# Shaping a minibinder against a Clostridium DUF4315 protein

A phenylalanine stands out at the site studied here, its aromatic ring set on a helix alongside valine, isoleucine and methionine. It belongs to the target, a DUF4315 family protein from Clostridium.

Target sequence: MEERKIKLLETKENIESKIKKYQEKLKSINHELKTIEFKEKSKSADEIVELLEGKGINDVQQFIQLMKEGKVNINNN

Starting minibinder, 68 residues: MSEKEILKEKIEAVLDFLREYAEISKYRSDIYEFIEYTEKQMESLDEEGLEELLETVQGFYFFVKKRD

Here is the predicted structure of the unmutated complex.
Amino acid sequence: MEERKIKLLETKENIESKIKKYQEKLKSINHELKTIEFKEKSKSADEIVELLEGKGINDVQQFIQLMKEGKVNINNN
Amino acid sequence: MSEKEILKEKIEAVLDFLREYAEISKYRSDIYEFIEYTEKQMESLDEEGLEELLETVQGFYFFVKKRD
């Protein structure tokens, strides 16, 4: 009687562990998918760089300083 | 998952690209400065701010690679 309850609890814990494991894998897969989608945007990268250069941003350190000042705005102007 | 969490995960994905790229870039220290600042900003931004931050991070990645 008590041994049957213990086995059911162990089965439940095993199932819950597998669910959690697959949720972690799915999160990792979603992360990789987002990185792949980002790399696939390379065609538009030249437009982004041209926009930044058109706004007078010509140096990596300048980019960072303007970002800290809240003056970097990448939009479709 | 909330829209804010989704945006933060997208930003983290680009930051991971930046960390990987920094190891071969002449702008390694600048890239880490940008990453550190971005991580700090993510903690306090609302959804709209995170959308703008994501665009900025993506722009930085491409800008640095172009200058390299």

That ring is target Phe63, not to be confused with the binder's own Phe63. All substitutions are in the binder, and each variant is made from, and compared with, the best design so far. The structures and binding effects described here are all computed, and none has been measured.

## 1. Thr56→Ile

What happens when Thr56, on the binder's third helix, becomes isoleucine?

Result: The variant is predicted to bind better and is carried forward. The starting design has no reliable placement on the target, whereas this one settles with Ile56 against target Phe63, Met67 and Val72. Trading a hydroxyl for more hydrocarbon probably suits these nonpolar neighbours.

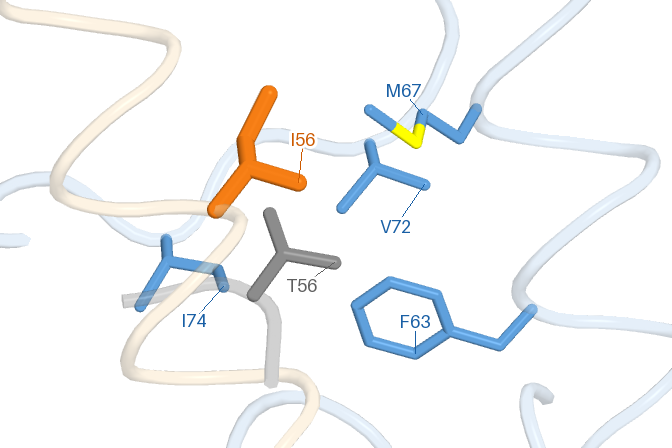
Thr56→Ile, with the old side chain in gray, the new one in orange, and target Phe63, Met67, Val72 and Ile74 in blue. The close-ups each come from a single predicted structure, whose polar contacts are dashed; a bond that most other predictions lack is treated as absent in the text.

## 2. Lys65→Leu

How does leucine fare in place of Lys65, late in the third helix?

Result: Predicted binding is weaker, so lysine stays. Lys65 has no consistent partner on the target, yet the variant loses its well-defined placement. The contacts do not explain why.

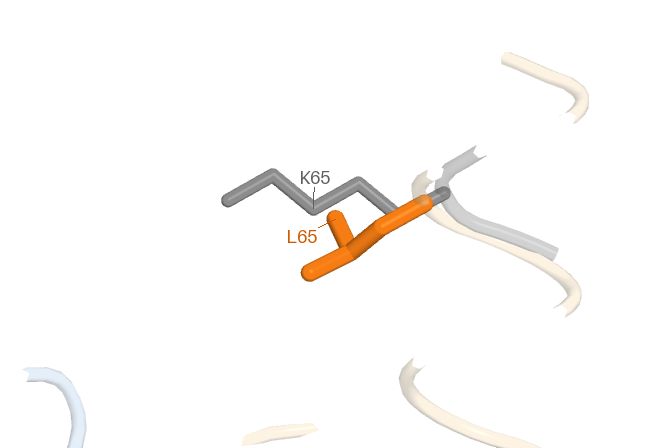
Lys65→Leu, with the variant laid onto the earlier design's pose and no target residue near enough to draw.

## 3. Glu20→Val, Asp30→Asn and Phe60→Val

What follows from one substitution in each of the three helices?

Result: This variant is predicted to bind far worse and is dropped. Beforehand, Glu20 grazes target His31, Asp30 rests on target Val60, and Phe60 lies against target Val60, Phe63 and Ile64. Afterwards, no convincing complex forms. Losing the large ring is a plausible cause, but the three effects cannot be separated.

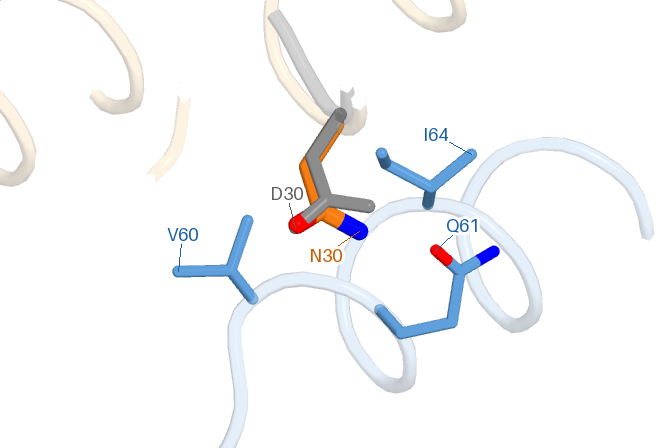
Asp30→Asn, laid onto the earlier design's pose, beside target Val60, Gln61 and Ile64.

## 4. Phe17→Asp and Arg67→Asn

What if the first helix gains an acid while the third loses a positive charge?

Result: Predicted binding weakens, and neither substitution is kept. Phe17 meets target His31, Thr35 and Phe38, while Arg67 forms a salt bridge with target Glu53 and a hydrogen bond to the backbone of target Asn58. The variant's position is uncertain. Aspartate lacks the ring's surface and asparagine cannot form the salt bridge, so either could contribute.

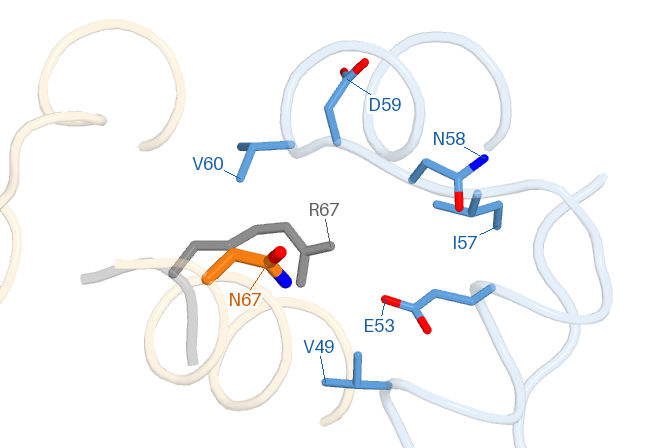
Arg67→Asn near target Glu53, Asn58 and their neighbours.

## 5. Gly59→Ala

Does adding a methyl group midway along the third helix matter?

Result: Predicted binding is about the same, and glycine remains. Gly59 lightly brushes target Ile48, Leu52, Phe63 and Ile74, while alanine rests against Ile74. Alanine generally suits helices better than glycine, but brings no clear benefit here.

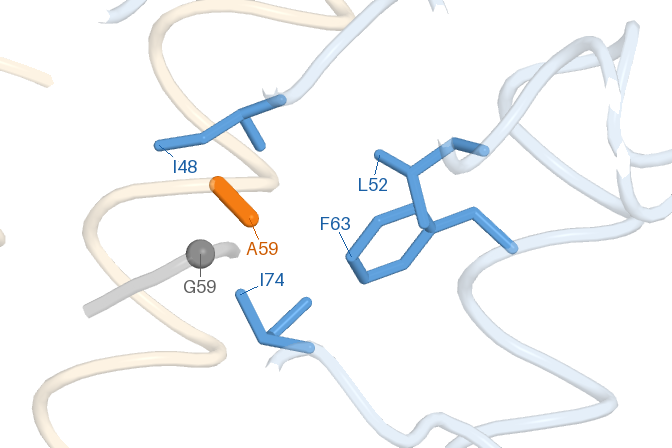
Gly59→Ala among target Ile48, Leu52, Phe63 and Ile74.

## 6. Ile56→Ala

How does the design respond to a smaller nonpolar side chain at position 56?

Result: It is predicted to bind worse, so Ile56 stays. Isoleucine reaches target Phe63, Met67 and Val72, but the alanine variant cannot be placed reliably. Since threonine also falls short, this position probably needs nonpolar bulk, beyond the mere absence of a hydroxyl.

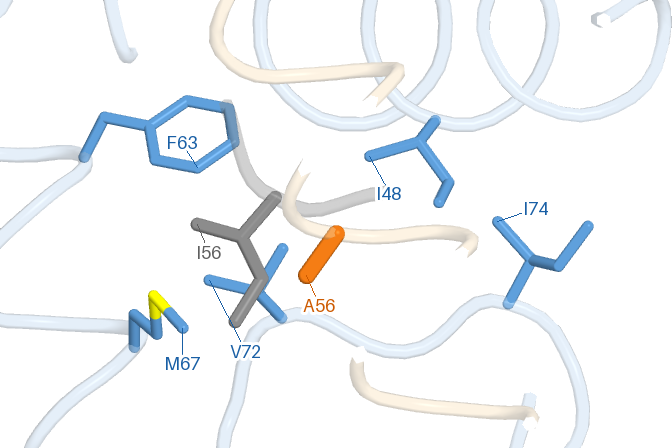
Ile56→Ala with target Ile48, Phe63, Met67, Val72 and Ile74.

## 7. Asp30→Asn, Phe34→Trp and Tyr37→Ala

What comes of reshaping the target-facing side of the second helix?

Result: Weaker binding is predicted, and the variant is set aside. Asp30 sits against target Val60, Phe34 against target Ile64 and Met67, and Tyr37 against target Met67 and Lys68. With the substitutions, no clear arrangement emerges. Tryptophan may crowd the interface or alanine may leave a gap, though neither is tested alone.

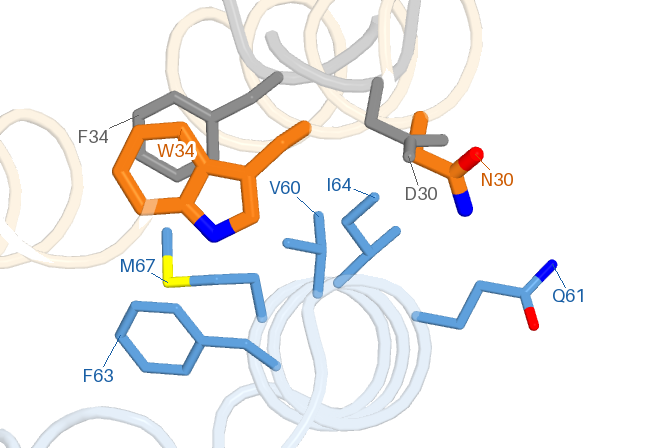
Phe34→Trp and Asp30→Asn opposite target Val60, Gln61, Phe63, Ile64 and Met67.

## 8. Phe34→Val and Phe62→Leu

What happens when rings on the second and third helices give way to branched side chains?

Result: The variant is predicted to bind far better and becomes the best design so far. Val34 keeps the ring's contacts with target Ile64 and Met67. Where Phe62 meets target Phe38, Ser42 and Ala45, Leu62 meets target Lys39, Ala45 and Asp46.

Elsewhere, binder Asp30 gains a hydrogen bond to target Gln61 and contact with target Ile64, and binder Arg67 gains a hydrogen bond to target Asn58. Smaller side chains may let the helices seat more closely, but the credit belongs to the pair.

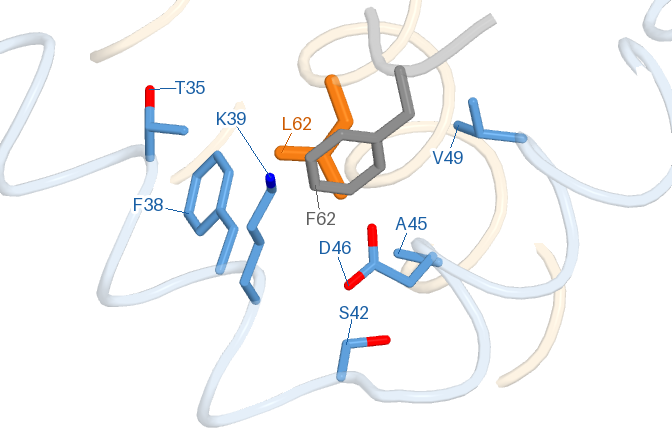
Phe62→Leu beside target residues including Phe38, Lys39, Ser42, Ala45 and Asp46.

## 9. Gly59→Ala, Lys65→Leu and Lys66→Gln

How do two previously tried substitutions behave alongside a new one on the same helix?

Result: Predicted binding is stronger, and all three are carried forward. Gly59 only skims the target, whereas Ala59 nestles against target Ala45, Ile48 and Phe63. Position 65 trades a salt bridge with target Glu32 for contact with target Lys34 and Thr35, plus a backbone hydrogen bond to target His31. Gln66 gives up lysine's salt bridge with target Glu53 and makes only glancing contacts.

Binder Leu62 now reaches target Val49, while binder Val14 and Phe17 lose contacts. Added nonpolar packing may outweigh the lost charge pairs. Neither Ala59 nor Leu65 helps alone in the earlier design, so their context appears to matter.

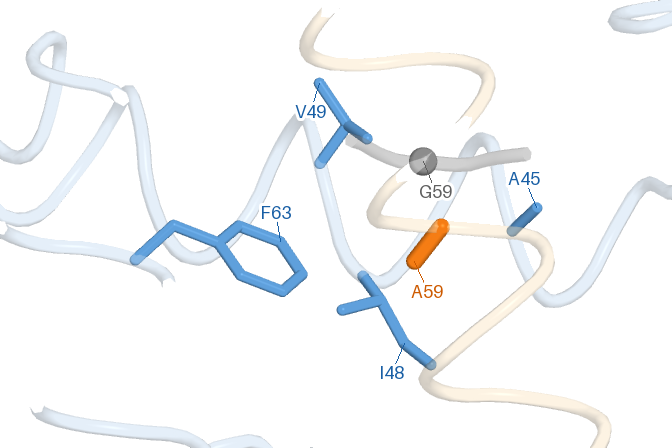
Gly59→Ala with target Ala45, Ile48, Val49 and Phe63.

## 10. Tyr37→Phe and Phe63→Tyr

What if one binder ring loses a hydroxyl and another gains one?

Result: Predicted binding is far weaker, and both substitutions are discarded. Tyr37 lies along target Met67 and Lys68. Binder Phe63, on the third helix, fits against target Val49, Val60, Phe63 and the Ile57 to Asp59 loop. The variant has no dependable placement. Burying a hydroxyl at position 63 could be costly, although the change at 37 may also contribute.

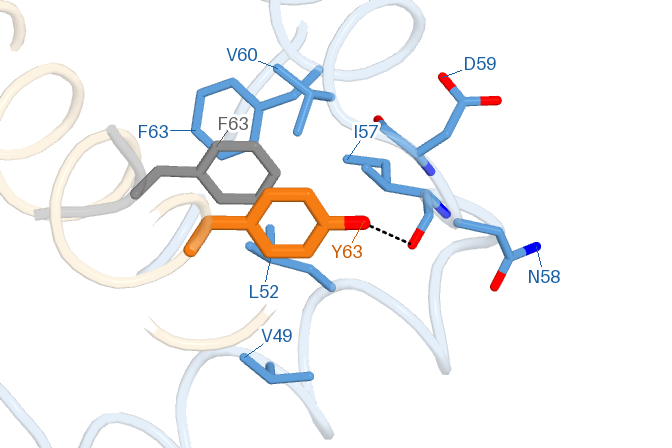
Binder Phe63→Tyr among target Val49, Leu52, Ile57 to Val60, and Phe63.

## 11. Phe63→Ile

How does isoleucine compare with the ring at binder position 63?

Result: It is predicted to bind far worse, so phenylalanine stays. Without the ring spanning target Val49, Val60, Phe63 and the nearby loop, the binder finds no settled position. Isoleucine is also hydrophobic, which suggests that this spot depends on phenylalanine's size and flat shape.

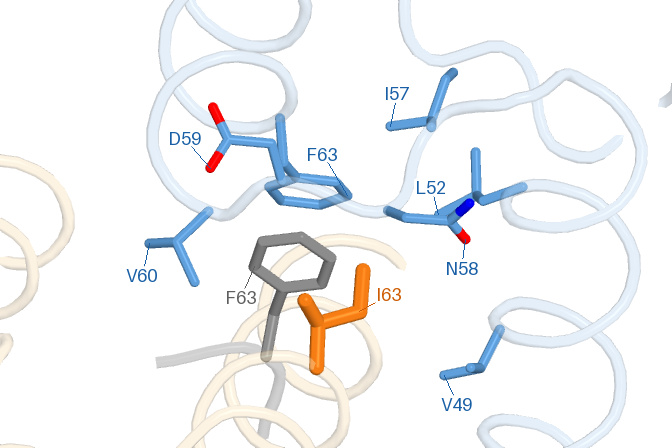
Binder Phe63→Ile facing target Val49, Leu52, Ile57 to Val60, and Phe63.

## 12. Glu55→Ala

What is the effect of trimming a third-helix glutamate to alanine?

Result: The variant is predicted to bind worse and is not kept. Glu55 rests on target Ser44, while alanine only grazes target Ser44, Ala45 and Ile48. Binder Leu62 also loses contact with target Phe38 and Val49, and binder Leu65 loses its backbone hydrogen bond to target His31. The substitution may shift how the whole helix sits.

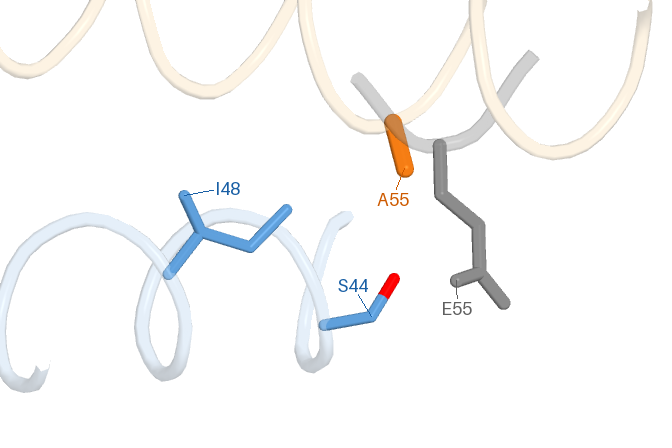
Glu55→Ala next to target Ser44 and Ile48.

## 13. Phe60→Val and Gln66→Lys

How does the third helix fare with valine at 60 and lysine back at 66?

Result: Far weaker binding is predicted, and the pair is dropped. Phe60 presses on target Val60, Phe63 and Ile64, whereas Gln66 hardly engages the target. The variant yields no trustworthy complex. Earlier designs dock with Lys66, and both variants carrying Phe60→Val fare badly, so the missing ring is the likelier cause, though it is not isolated.

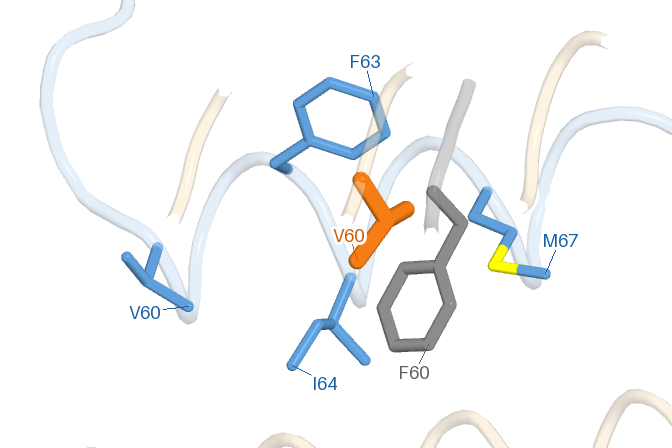
Phe60→Val against target Val60, Phe63, Ile64 and Met67.

## 14. Tyr21→Glu

What happens when an acid replaces a ring on the first helix?

Result: This variant is predicted to bind better and is carried forward. Tyr21 simply leans on target His31, but Glu21 hydrogen-bonds to it and forms a salt bridge with target Lys34. A carboxylate seems to suit this basic patch enough to offset two losses: binder Glu55's packing against target Ser44, and binder Leu65's backbone hydrogen bond to target His31.

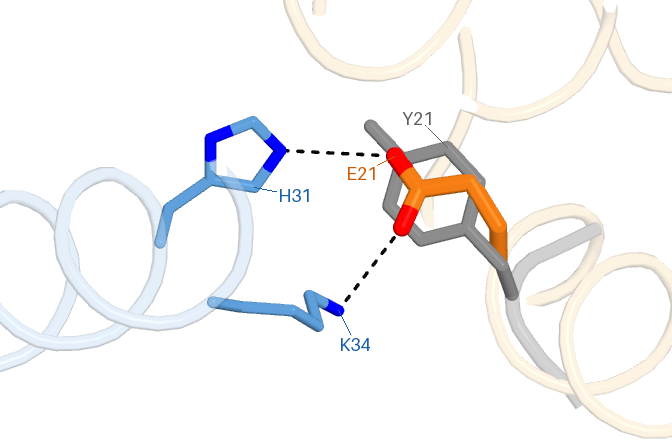
Tyr21→Glu beside target His31 and Lys34.

## 15. Tyr37→Trp

Does a larger ring at this second-helix position make a difference?

Result: Predicted binding is essentially unchanged, so Tyr37 remains. Both rings lie against target Met67 and Lys68. Binder Phe60 gains contact with target Met67, while binder Arg67 stops packing against target Asn58. Either ring appears adequate in this setting.

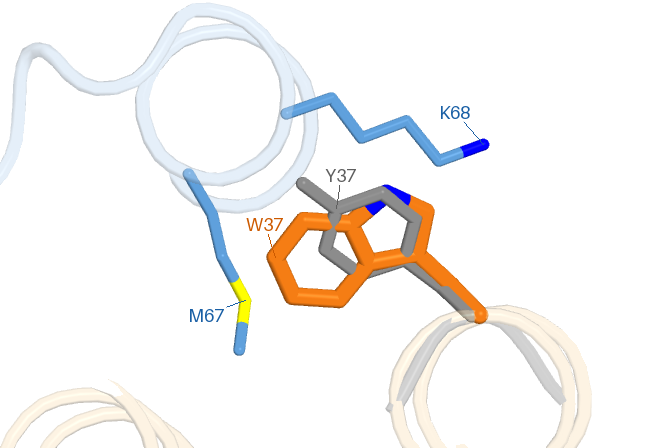
Tyr37→Trp alongside target Met67 and Lys68.

## 16. Asp30→His

How does histidine compare with aspartate early in the second helix?

Result: The two are predicted to bind about equally well, and Asp30 stays. Each touches target Val60, Gln61 and Ile64 and hydrogen-bonds to Gln61, although the variant loses binder Glu33's hydrogen bond to that glutamine. A negative charge at position 30 seems dispensable here.

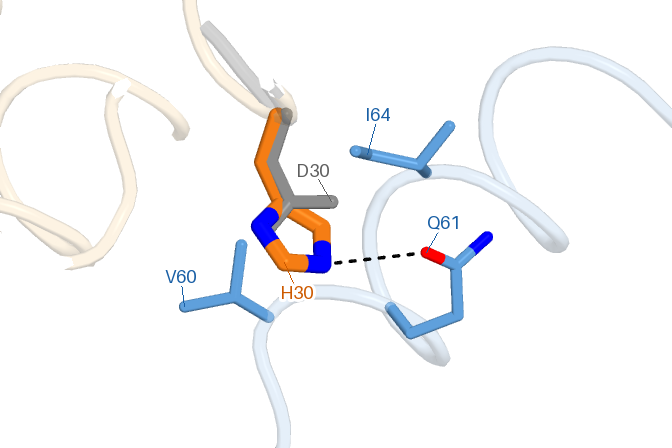
Asp30→His with target Val60, Gln61 and Ile64.

## 17. Met1→Pro, Asp30→His and Tyr37→Trp

What if the previous two substitutions are combined with proline at the binder's N-terminus?

Result: Predicted binding is far weaker, and the combination is rejected. Met1 has no stable target contact, and His30 and Trp37 each preserve their position's contacts when tried alone. Even so, this variant cannot be docked with confidence. The contacts offer no explanation, and substitutions tolerated separately need not be tolerated in a larger set.

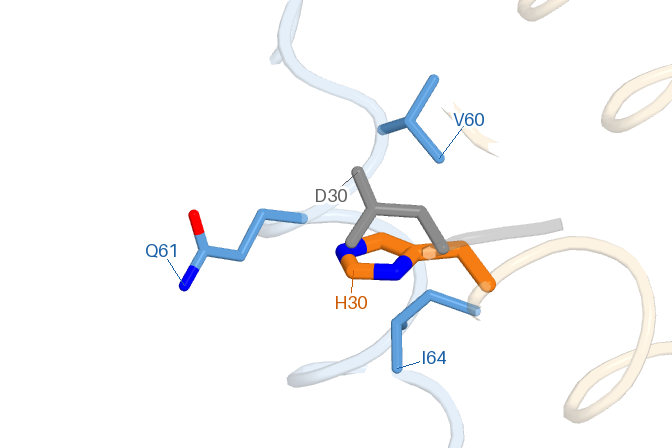
Asp30→His in the combined variant, near target Val60, Gln61 and Ile64.

## 18. Glu33→Arg, Val34→Phe and Glu55→Phe

What follows from a charge reversal and two added rings across the second and third helices?

Result: The variant is predicted to bind far worse and is discarded. Glu33 hydrogen-bonds to target Gln61 and forms a salt bridge with target Lys68. Val34 meets target Ile64 and Met67, and Glu55 skims target Ser44, Ile48 and Ile74. After substitution, the binder's position is unresolved. Arginine may repel target Lys68 and the rings may crowd the interface, but their shares are unknown.

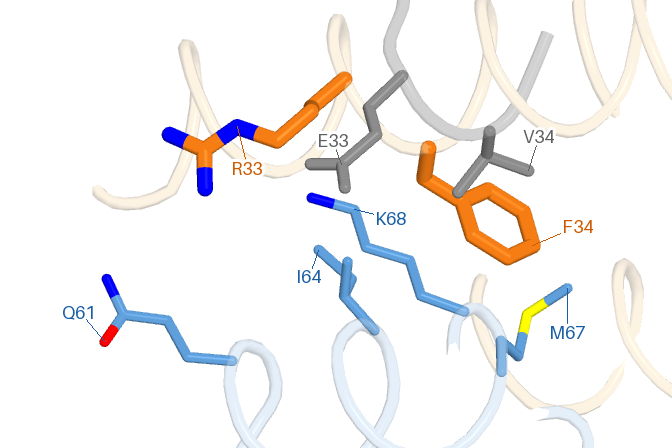
Glu33→Arg and Val34→Phe opposite target Gln61, Ile64, Met67 and Lys68.

## The final design

Variant 14 is the best overall and is predicted to bind far better than the starting design, with a confidently modelled interface. It carries Tyr21→Glu, Phe34→Val, Thr56→Ile, Gly59→Ala, Phe62→Leu, Lys65→Leu and Lys66→Gln.

Final sequence: MSEKEILKEKIEAVLDFLREEAEISKYRSDIYEVIEYTEKQMESLDEEGLEELLEIVQAFYLFVLQRD

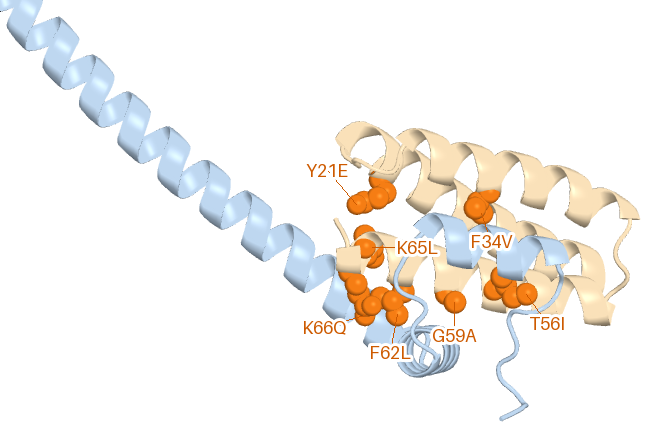
The final complex, with the target in pale blue, the binder in pale orange, and side chains that differ from the start as orange spheres.

## What this target wants from a binder

The predictions favor a hydrophobic third helix covering target Phe63 and its neighbours Val49, Val60, Ile64, Met67 and Val72. On the binder, that means isoleucine's nonpolar bulk at 56 and phenylalanine rings at 60 and 63. Around them, aliphatic side chains do well: Val34 and Leu62 as a pair, and Ala59 and Leu65 together with polar Gln66.

At the edges, the predictions favor complementary charges. Binder Glu21 pairs with target Lys34, binder Glu33 with target Lys68, and binder Arg67 with target Glu53, though only the first is tested alone. Binder position 30 accepts aspartate or histidine as a partner for target Gln61, and position 37 accepts tyrosine or tryptophan, when changed one at a time.

The predictions argue against shrinking binder Ile56 or Glu55 to alanine and against replacing binder Phe63. Less directly, they discourage removing the ring at 60, putting a large ring at 34, or reversing the charge at 33. Any combination needs its own check, because a substitution's predicted effect can change with the design around it.